# Mutating an antibody Fv against Immunity protein 22

The target is Immunity protein 22 from Pseudomonadales, possibly a single domain of it.

Target sequence: MPHPRQETLNHPDALDCTVYRPDEQDPDAEEQDLGDAKVLITGAFETPLDWDAHQREDYFGEEDPTHFVTAHIECLAKPATKAFFMAESGDYVAVQASLDEVVMYYVYDHEETDHGRHYVLIRDDEEL

Starting Fv, numbered sequentially along each chain: VH: EVQLVESGPGLVQPSQSLSITCTVSGFPKTPYADHWVRQSPGKGLEWLGVIAYDDLKFYNAAFISRLSITKDNSKSQVFFKMNSLQPNDTAVYYCDRINYGRHVSDYWGQGTLVTVSA VL: DVLMTQSPLSLPVSLGDQASISCRSSQTLLLSSNINVLEWYLQKPGQSPKLLIYKASKREYGVPDRFSGSGSGTDFTLKISRVEAEDLGVYYCFQGTDDTATFGGGTKLEIK

Predicted structure:
């Protein structure tokens, strides 16, 4: 049976992307290019129904809630090799939206599920 | 804390098969790869093969004809099987789990000595 | 297969010396993302190996800053700025950039 990773890699709506990781010790250093991946944006992020307004405000902070999406991200490197990586909170994802357009996302949150790792991404306005 | 424990037969007769179980405990539910490594007495480390969380496997070409690595996720166990052992297969056998995350981390078992009688 | 060649095979030192260990691969370990997938392990007497350096130059958690890795492509170096007794043992480089993986032959760091 196909692994959830292969479902993302082979999904017709998955987009090409590159994942970058900021240096935790030197914020002035360039982000590390982790490598190429596929991203499958699955829809708008919806907060759990049992959150109150305080919990929603804490989660979104100063960010526009409409920029939050759910996604799967799978790198192109094989998991058995040392080139393999997982995108994590704090990473940036440069998504090739078209031949001429890259849309930047920020990895806000993630969780492991039976269907692989689910991400919450924020579309980055890049001018920020 | 993450712990790996290798469990093997100790003594094996020539031409018989070797089976070792690596039992993993304390590991968070994250992507991983399990490497198998051996070390003959007085020698260096020799990579034997790997199985990843998605069941992708690779084997050292010198061992591919007699080596099988499998796992049982429900028991948190990885199984190493090698056929047709000879005295020069005497070694300490290790399992090593790589955890993929913000910082790569690895966890080695203490190793299990396998002696193939001469 | 990728061949990994370490030198020297034995490195006698006095405590407090700087030590330098070389590893050369038969193929580049540099990915298109400019990451070198080269690791350094230390095996102390009677112990399992332990990761020291990954991605050629990044120290694993708890590894003292006297350990540093450098190099790119096919040539890599591990340096210990001031050798301490706990640093004695056998050092291995390791690569896993393709379908198989390879350890170097090892370098024994020992007291003169």
């Amino acid at each position: 049976m196909p692994h959830p990773r292969q479902e993302t890699l082979n999904h017709p709506d998955a987009l090409d992307c590159t994942v970058y990781r900021p240096d935790e010790q030197d914020p002035d250093a360039e982000e590390q290019d982790l490598g190429d991946a596929k991203v499958l944006i699955t829809g708008a992020f919806e907060t759990p129904l049992d959150w109150d307004a305080h919990q929603r405000e804490d989660y979104f902070g100063e960010e526009d809630p409409t920029h939050f999406v759910t996604a799967h991200i799978e790198c192109l490197a094989k998991p058995a090799t040392k080139a393999f990586f997982m995108a994590e909170s704090g990473d940036y994802v440069a998504v090739q939206a078209s031949l001429d357009e890259v849309v930047m996302y920020y990895v806000y949150d993630h969780e492991e599920t039976d269907h692989g790792r689910h991400y919450v991404l924020i579309r980055d306005d890049e001018e920020l | 804390e993450v712990q790996l424990v290798e469990s093997g037969p100790g003594l094996v007769q020539p031409s018989q098969s070797l089976s070792i179980t690596c039992t993993v405990s304390g590991f968070p539910k994250t992507p991983y790869a399990d490497h198998w490594v051996r070390q003959s007495p007085g020698k260096g480390l020799e990579w034997l093969g790997v199985i990843a969380y998605d069941d992708l496997k690779f084997y050292n070409a010198a061992f591919i004809s007699r080596l099988s690595i499998t796992k049982d996720n429900s028991k948190s166990q990885v199984f190493f099987k090698m056929n047709s052992l000879q005295p020069n297969d005497t070694a300490v056998y290790y399992c090593d789990r790589i955890n993929y995350g913000r910082h790569v981390s690895d966890y080695w078992g203490q190793g299990t000595l396998v002696t193939v009688s001469a | 297969d990728v061949l990994m060649t370490q030198s020297p095979l034995s490195l006698p030192v006095s405590l407090g010396d700087q030590a330098s260990i070389s590893c050369r691969s038969s193929q580049t370990l540099l990915l298109s993302s400019n990451i070198n997938v080269l690791e350094w392990y230390l095996q102390k007497p009677g112990q399992s190996p332990k990761l020291l350096i990954y991605k050629a130059s990044k120290r694993e958690y708890g590894v003292p800053d006297r350990f540093s890795g450098s190099g790119s492509g096919t040539d890599f170096t591990l340096k210990i700025s001031r050798v301490e007794a706990e640093d004695l043992g056998v050092y291995y480089c390791f690569q896993g950039t393709d379908d198989t993986a390879t350890f170097g032959g090892g370098t024994k760091l020992e007291i003169k």

All structures and binding effects described here come from computation, not from experiment.

## Trial 1

Mutating VL S to A at position 33, T to N at 97 and D to F at 99 is predicted to diminish binding. VL S33 rests against target D33, whereas alanine only grazes target D36. VL F99 still touches target K78 but cannot keep the aspartate's salt bridge. Weaker polar pairing may contribute, and the starting design remains the parent.

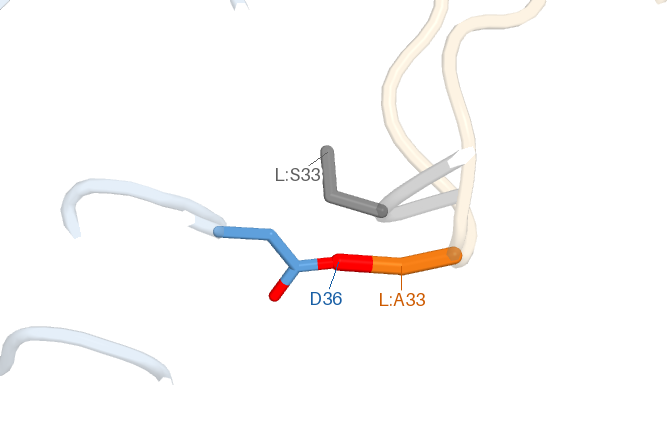
VL S to A at position 33 near target D36, with the old binder overlaid on the new pose (old side chain gray, new orange, target blue). In every panel, a dashed line is a polar contact in that particular model; the text goes by what most predictions agree on, which may be fewer bonds.

## Trial 2

VH L to D at position 56, together with VL T to A at 97, is predicted to stabilize the complex. VH L56 lies against target K78 and A80, which the aspartate only brushes, and VL 97 stays marginal. An acid may suit the neighborhood of K78, but no new salt bridge appears and the one from VL D99 is lost, so the contacts leave the gain unexplained. Both mutations enter the parent.

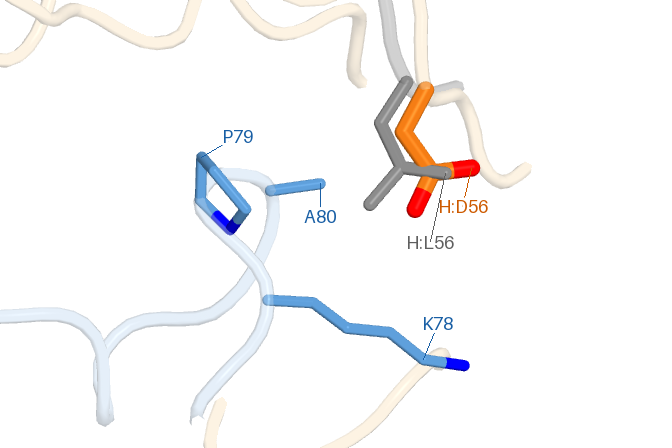
VH L to D at position 56, beside target K78, P79 and A80.

## Trial 3

Combining VH Y to S at position 53 with VL L to I at 31, S to G at 33 and I to G at 35 is predicted to be deleterious. VH 53 releases target H3, P79 and F84, VL 31 leaves A83, and VL 35 leaves Q32 and L34. A backbone hydrogen bond between VL G33 and target D36 apparently cannot repay so much lost packing. The parent is kept.

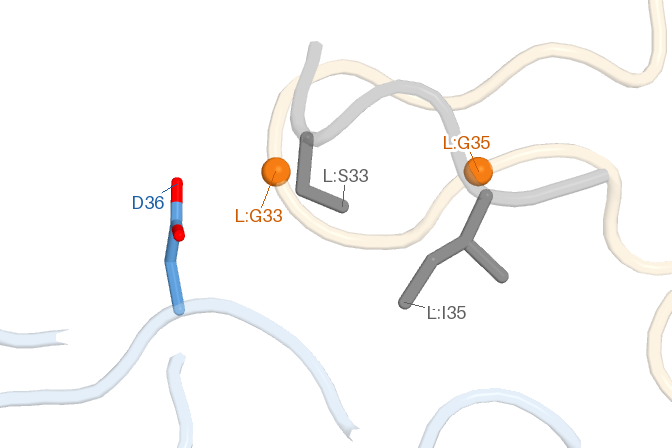
VL S to G at position 33 and I to G at 35, near target D36.

## Trial 4

This trial changes VH D to S at position 54 and R to S at 102, plus VL S to Y at 33 and G to L at 96. The set is predicted to destabilize the complex severely, and no reliable binding geometry emerges. In the parent, which stays, VH R102 forms salt bridges with target E24 and D91, and VL G96 bonds backbone to backbone with target K82. Disturbing either could matter, but the cause cannot be traced.

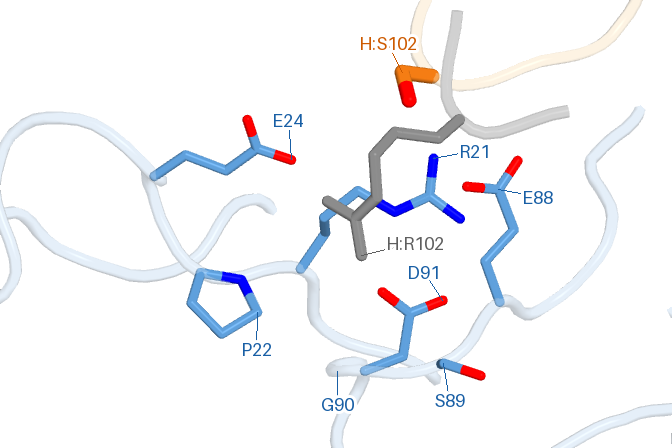
VH R to S at position 102, with target R21, E24, E88 and D91.

## Trial 5

VH A to W at position 33 and G to N at 101 are predicted to diminish binding sharply. Tryptophan reaches target P79 and F84, where alanine only skimmed P79 and A80, while VH N101 stays peripheral. However, the Fv shifts, and VH V50 and A52 lose their hold on target A80. The large ring may pry open a snug fit. Neither mutation is retained.

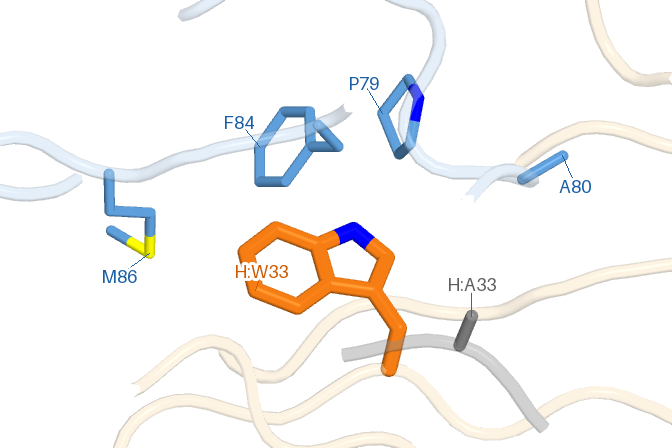
VH A to W at position 33, among target P79, A80, F84 and M86.

## Trial 6

Changing VH H to F at position 35, D to V at 54 and Y to M at 100, along with VL G to D at 96, is predicted to be highly deleterious. VH F35 meets target K82, and VL D96 even forms a salt bridge with it. Yet methionine lacks the hydroxyl through which VH Y100 can bond to the backbone of target P79 and T81, and VH V54 gives up target H3. Extra contacts around the lysine seem a poor exchange, and the parent stands.

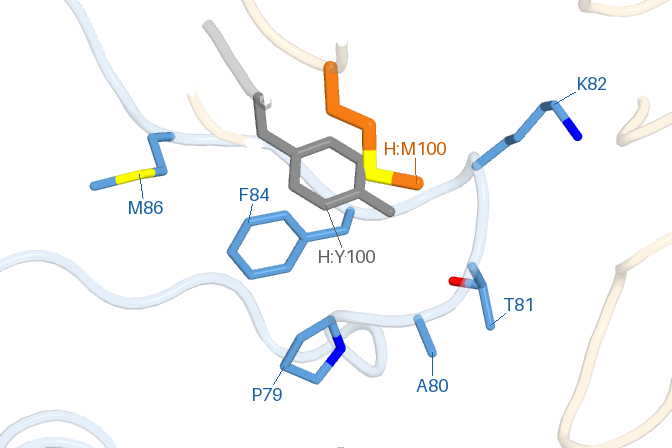
VH Y to M at position 100, with target P79, T81, K82 and F84.

## Trial 7

With VH P to D at position 31, VH V to I at 50 and VL I to G at 35, the Fv is predicted to form a greatly destabilized complex. VH D31 keeps target M86 and adds a salt bridge to R117, while VH I50 still meets A80. But VL G35 abandons target Q32 and L34, the pose moves, and VH R102 loses its hydrogen bonds to target E88 and S89. These losses probably outweigh the new charge pair, so the parent is unchanged.

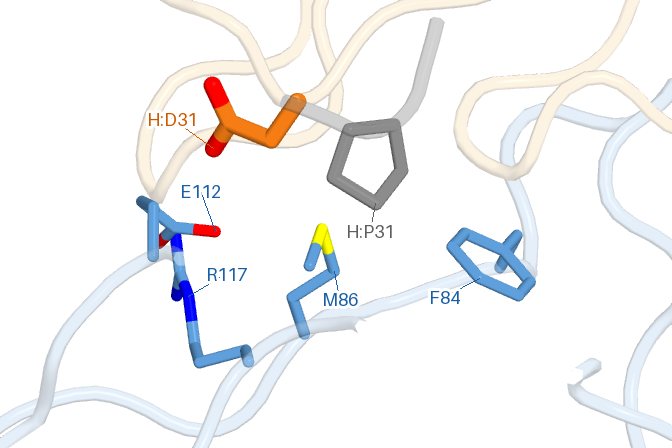
VH P to D at position 31, near target M86 and R117.

## Trial 8

In VL, F to T at position 94 and G to R at 96 are predicted to diminish binding greatly. Both original residues hold target K82, F94 by packing and G96 through a backbone hydrogen bond. Threonine loses touch, while arginine drops that bond and places a positive side chain against the lysine. The pair likely spoils the pocket for K82 and is discarded.

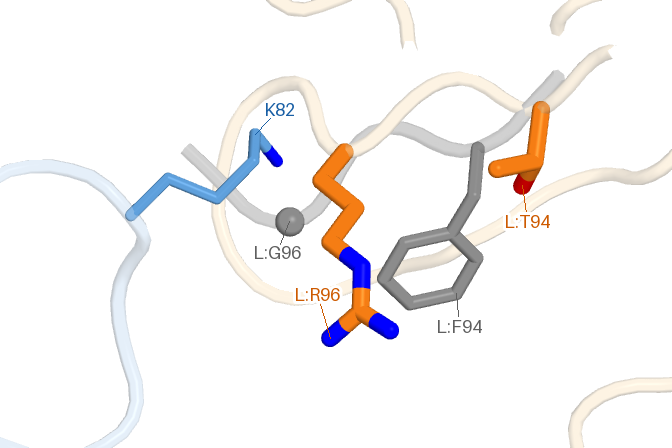
VL F to T at position 94 and G to R at 96, around target K82.

## Trial 9

VH R to L at position 102 and H to R at 103, with VL S to K at 33 and D to Y at 98, are predicted to be neutral. VH L102 keeps the backbone bond to target E88 but forfeits the salt bridges. VH R103 loses histidine's bond to target E24 and finds no lasting partner, and both VL residues make only glancing contact. Relief of repulsion between VH R102 and target R21 may compensate, as may new packing of VH H35 and I98 against target K82. The parent stays.

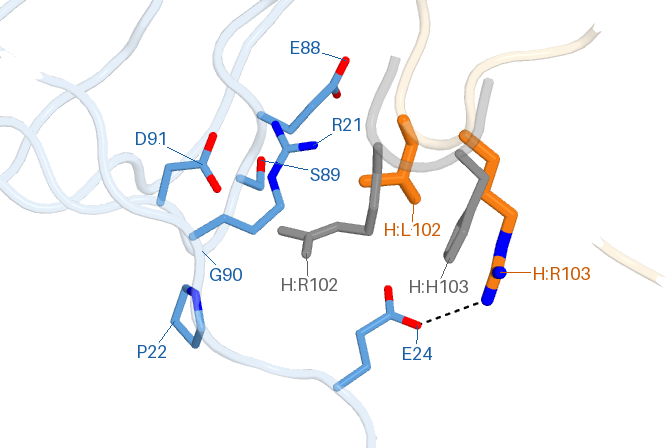
VH R to L at position 102 and H to R at 103, with target R21, E24, E88 and D91.

## Trial 10

Three VH mutations, F to V at position 58, G to R at 101 and R to D at 102, are predicted to destabilize the complex. Valine falls short of target K78 and scarcely reaches A80, both of which phenylalanine covers. VH R101 now sits near target R117, and VH D102 near target E88. Like charges facing each other plausibly add to the cost of lost packing. None is carried forward.

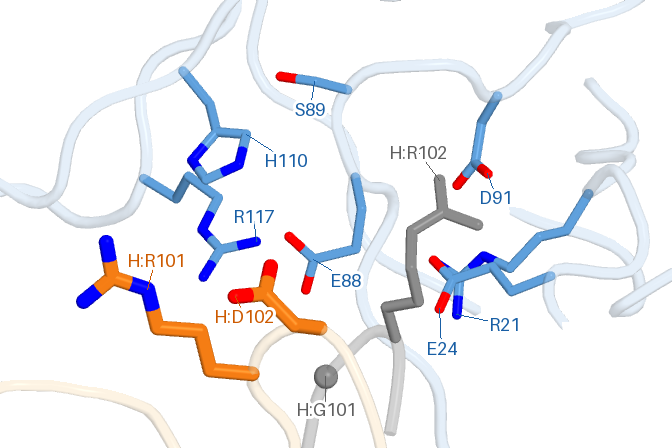
VH G to R at position 101 and R to D at 102, near target E88 and R117.

## Trial 11

VH H to R at position 103 and V to A at 104, joined by VL L to Y at 31, are predicted to boost binding. VH 103 trades its bond with target E24 for one to the backbone of L34, and lies along K82 and A83. VH A104 just grazes target K82, VL Y31 lets go of A83, and VH D56 gains a bond to the A80 backbone. The same arginine found no partner in trial 9, so its fit seems to depend on its neighbors. All three mutations join the parent.

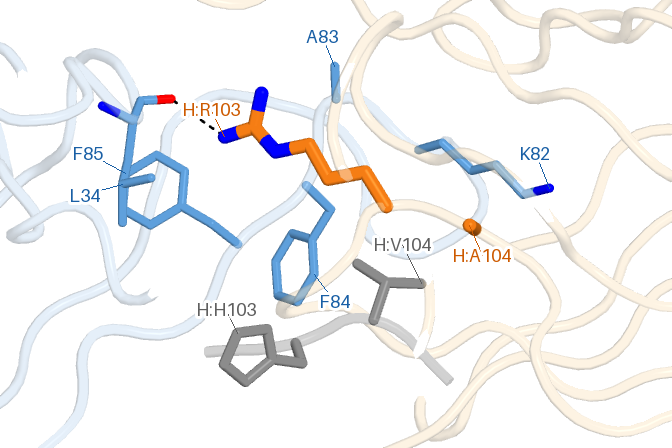
VH H to R at position 103 and V to A at 104, with target L34, K82 and A83.

## Trial 12

A large drop in stability comes next in the calculations: VH D to V at position 54, D to F at 56 and K to Y at 57 are predicted to destabilize the complex markedly. VH V54 adds contact with target H3 and VH F56 with R5, while VH Y57 engages nothing. The bond from VH D56 to target A80 disappears, as does that from VH Y100 to P79. Greater hydrophobicity apparently cannot replace these backbone bonds, and the parent is retained.

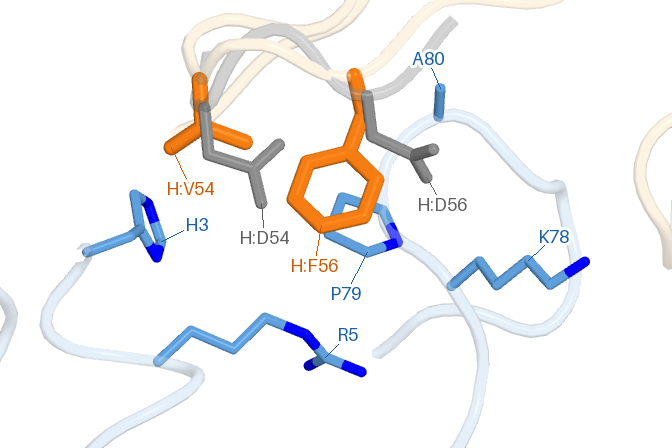
VH D to V at position 54 and D to F at 56, near target H3, R5, P79 and A80.

## Trial 13

Mutating VH P to I at position 31 and G to L at 101, plus VL V to I at 37 and D to N at 99, is predicted to be beneficial. VH I31 extends from target M86 to F84, VH L101 settles against E88, and VL I37 covers A83 as well as K82. VL N99 remains peripheral, while VH R103 gains a bond to the target A83 backbone. Aliphatic side chains appear to fill spare room, though none can be credited alone. This becomes the parent.

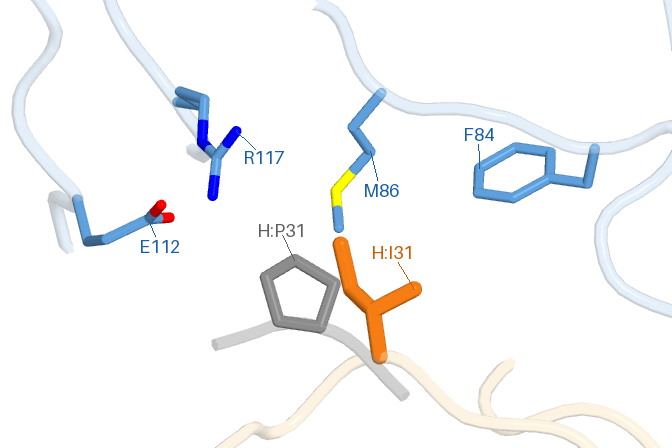
VH P to I at position 31, beside target F84 and M86.

## Trial 14

VH Y to I at position 53 and Y to S at 100, with VL K to R at 58 and R to Y at 59, are predicted to diminish binding. VL R58 preserves the salt bridge to target D23 and adds contact with Q32, and the VL Y59 backbone bonds to Q25. However, both VH replacements lose their links to target P79, and VL K55 loses its salt bridge to E24. Gains at the rim seem insufficient, so the parent holds.

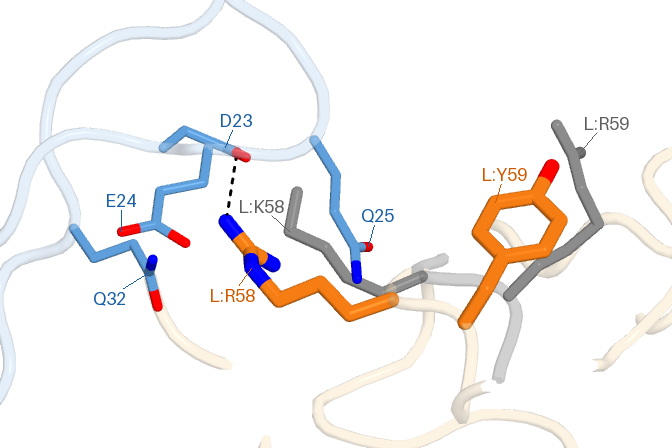
VL K to R at position 58 and R to Y at 59, with target D23, Q25 and Q32.

## Trial 15

Pairing VH A to G at position 52 with VL S to Y at 33 and G to P at 96 is predicted to be strongly deleterious. Glycine lacks the methyl that nestles against target P79 and A80. VL Y33 exchanges hydrogen bonds to target D33 for packing against Q32. VL P96, which has no amide hydrogen and restricts the backbone, loses the bond to target K82. The Fv shifts, probably because several anchors loosen together, and the mutations are dropped.

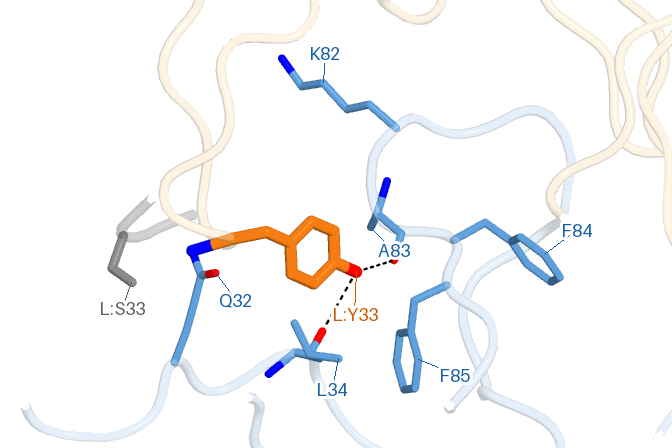
VL S to Y at position 33, with target Q32, L34 and K82.

## Trial 16

VH A to G at position 33, H to N at 35 and I to K at 98, plus VL S to D at 33, are predicted to destabilize the complex substantially. All three VH positions disengage, including the packing of 35 and 98 against target K82, which the new lysine might repel. VL D33 loses serine's bonds to target D33, perhaps also through repulsion, and bonds to Q32 by its backbone instead. The pose moves, and the parent is kept.

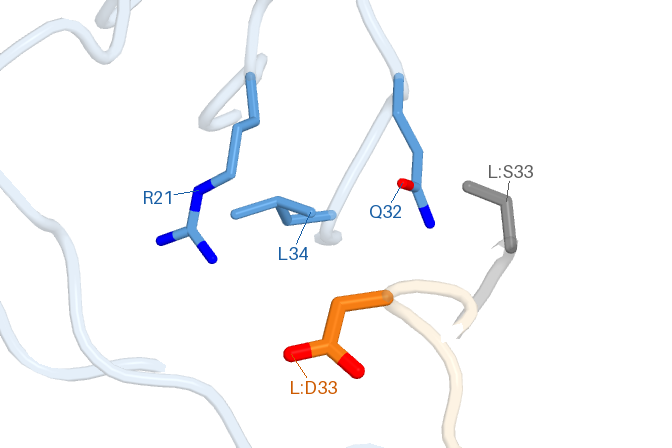
VL S to D at position 33, near target R21, Q32 and L34.

## The resulting design

The best design comes from trial 13 and carries the mutations of trials 2, 11 and 13. It is predicted to bind far better than the start, with a confidently modelled interface.

Final sequence: VH: EVQLVESGPGLVQPSQSLSITCTVSGFPKTIYADHWVRQSPGKGLEWLGVIAYDDDKFYNAAFISRLSITKDNSKSQVFFKMNSLQPNDTAVYYCDRINYLRRASDYWGQGTLVTVSA VL: DVLMTQSPLSLPVSLGDQASISCRSSQTLLYSSNINILEWYLQKPGQSPKLLIYKASKREYGVPDRFSGSGSGTDFTLKISRVEAEDLGVYYCFQGADNTATFGGGTKLEIK

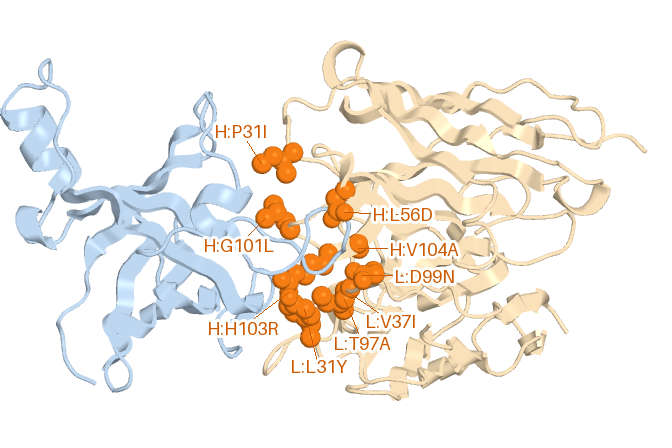
The final complex, with the target pale blue, the binder pale orange and side chains that differ from the start as orange spheres.

## What this target wants

The predictions favor a binder that encloses the target loop from K78 to M86, especially K82. That lysine receives a salt bridge from VL E39, hydrogen bonds from VL Y41, VL G96 and VH S105, and packing from VL F94, VL I37, VH H35 and VH I98. Every set that replaces VL G96 fares much worse.

Around target P79, A80 and F84, the favored VH residues are small at 33 and 52 and aromatic at 53, 58 and 100, where tyrosine also bonds to the target backbone. Aliphatic side chains suit VH 31 and 101, aspartate suits VH 56, and arginine at VH 103 can reach the backbone of target L34 and A83. On the acidic flank, VL S33 and I35 engage target D33 and Q32, while VL K55 and K58 pair with E24 and D23.

The predictions argue against bulk in tight spots, stripping side chains that pack, facing like charges, and trading backbone hydrogen bonds for extra surface contact. Since the mutations always come in groups, each single-position preference remains an inference.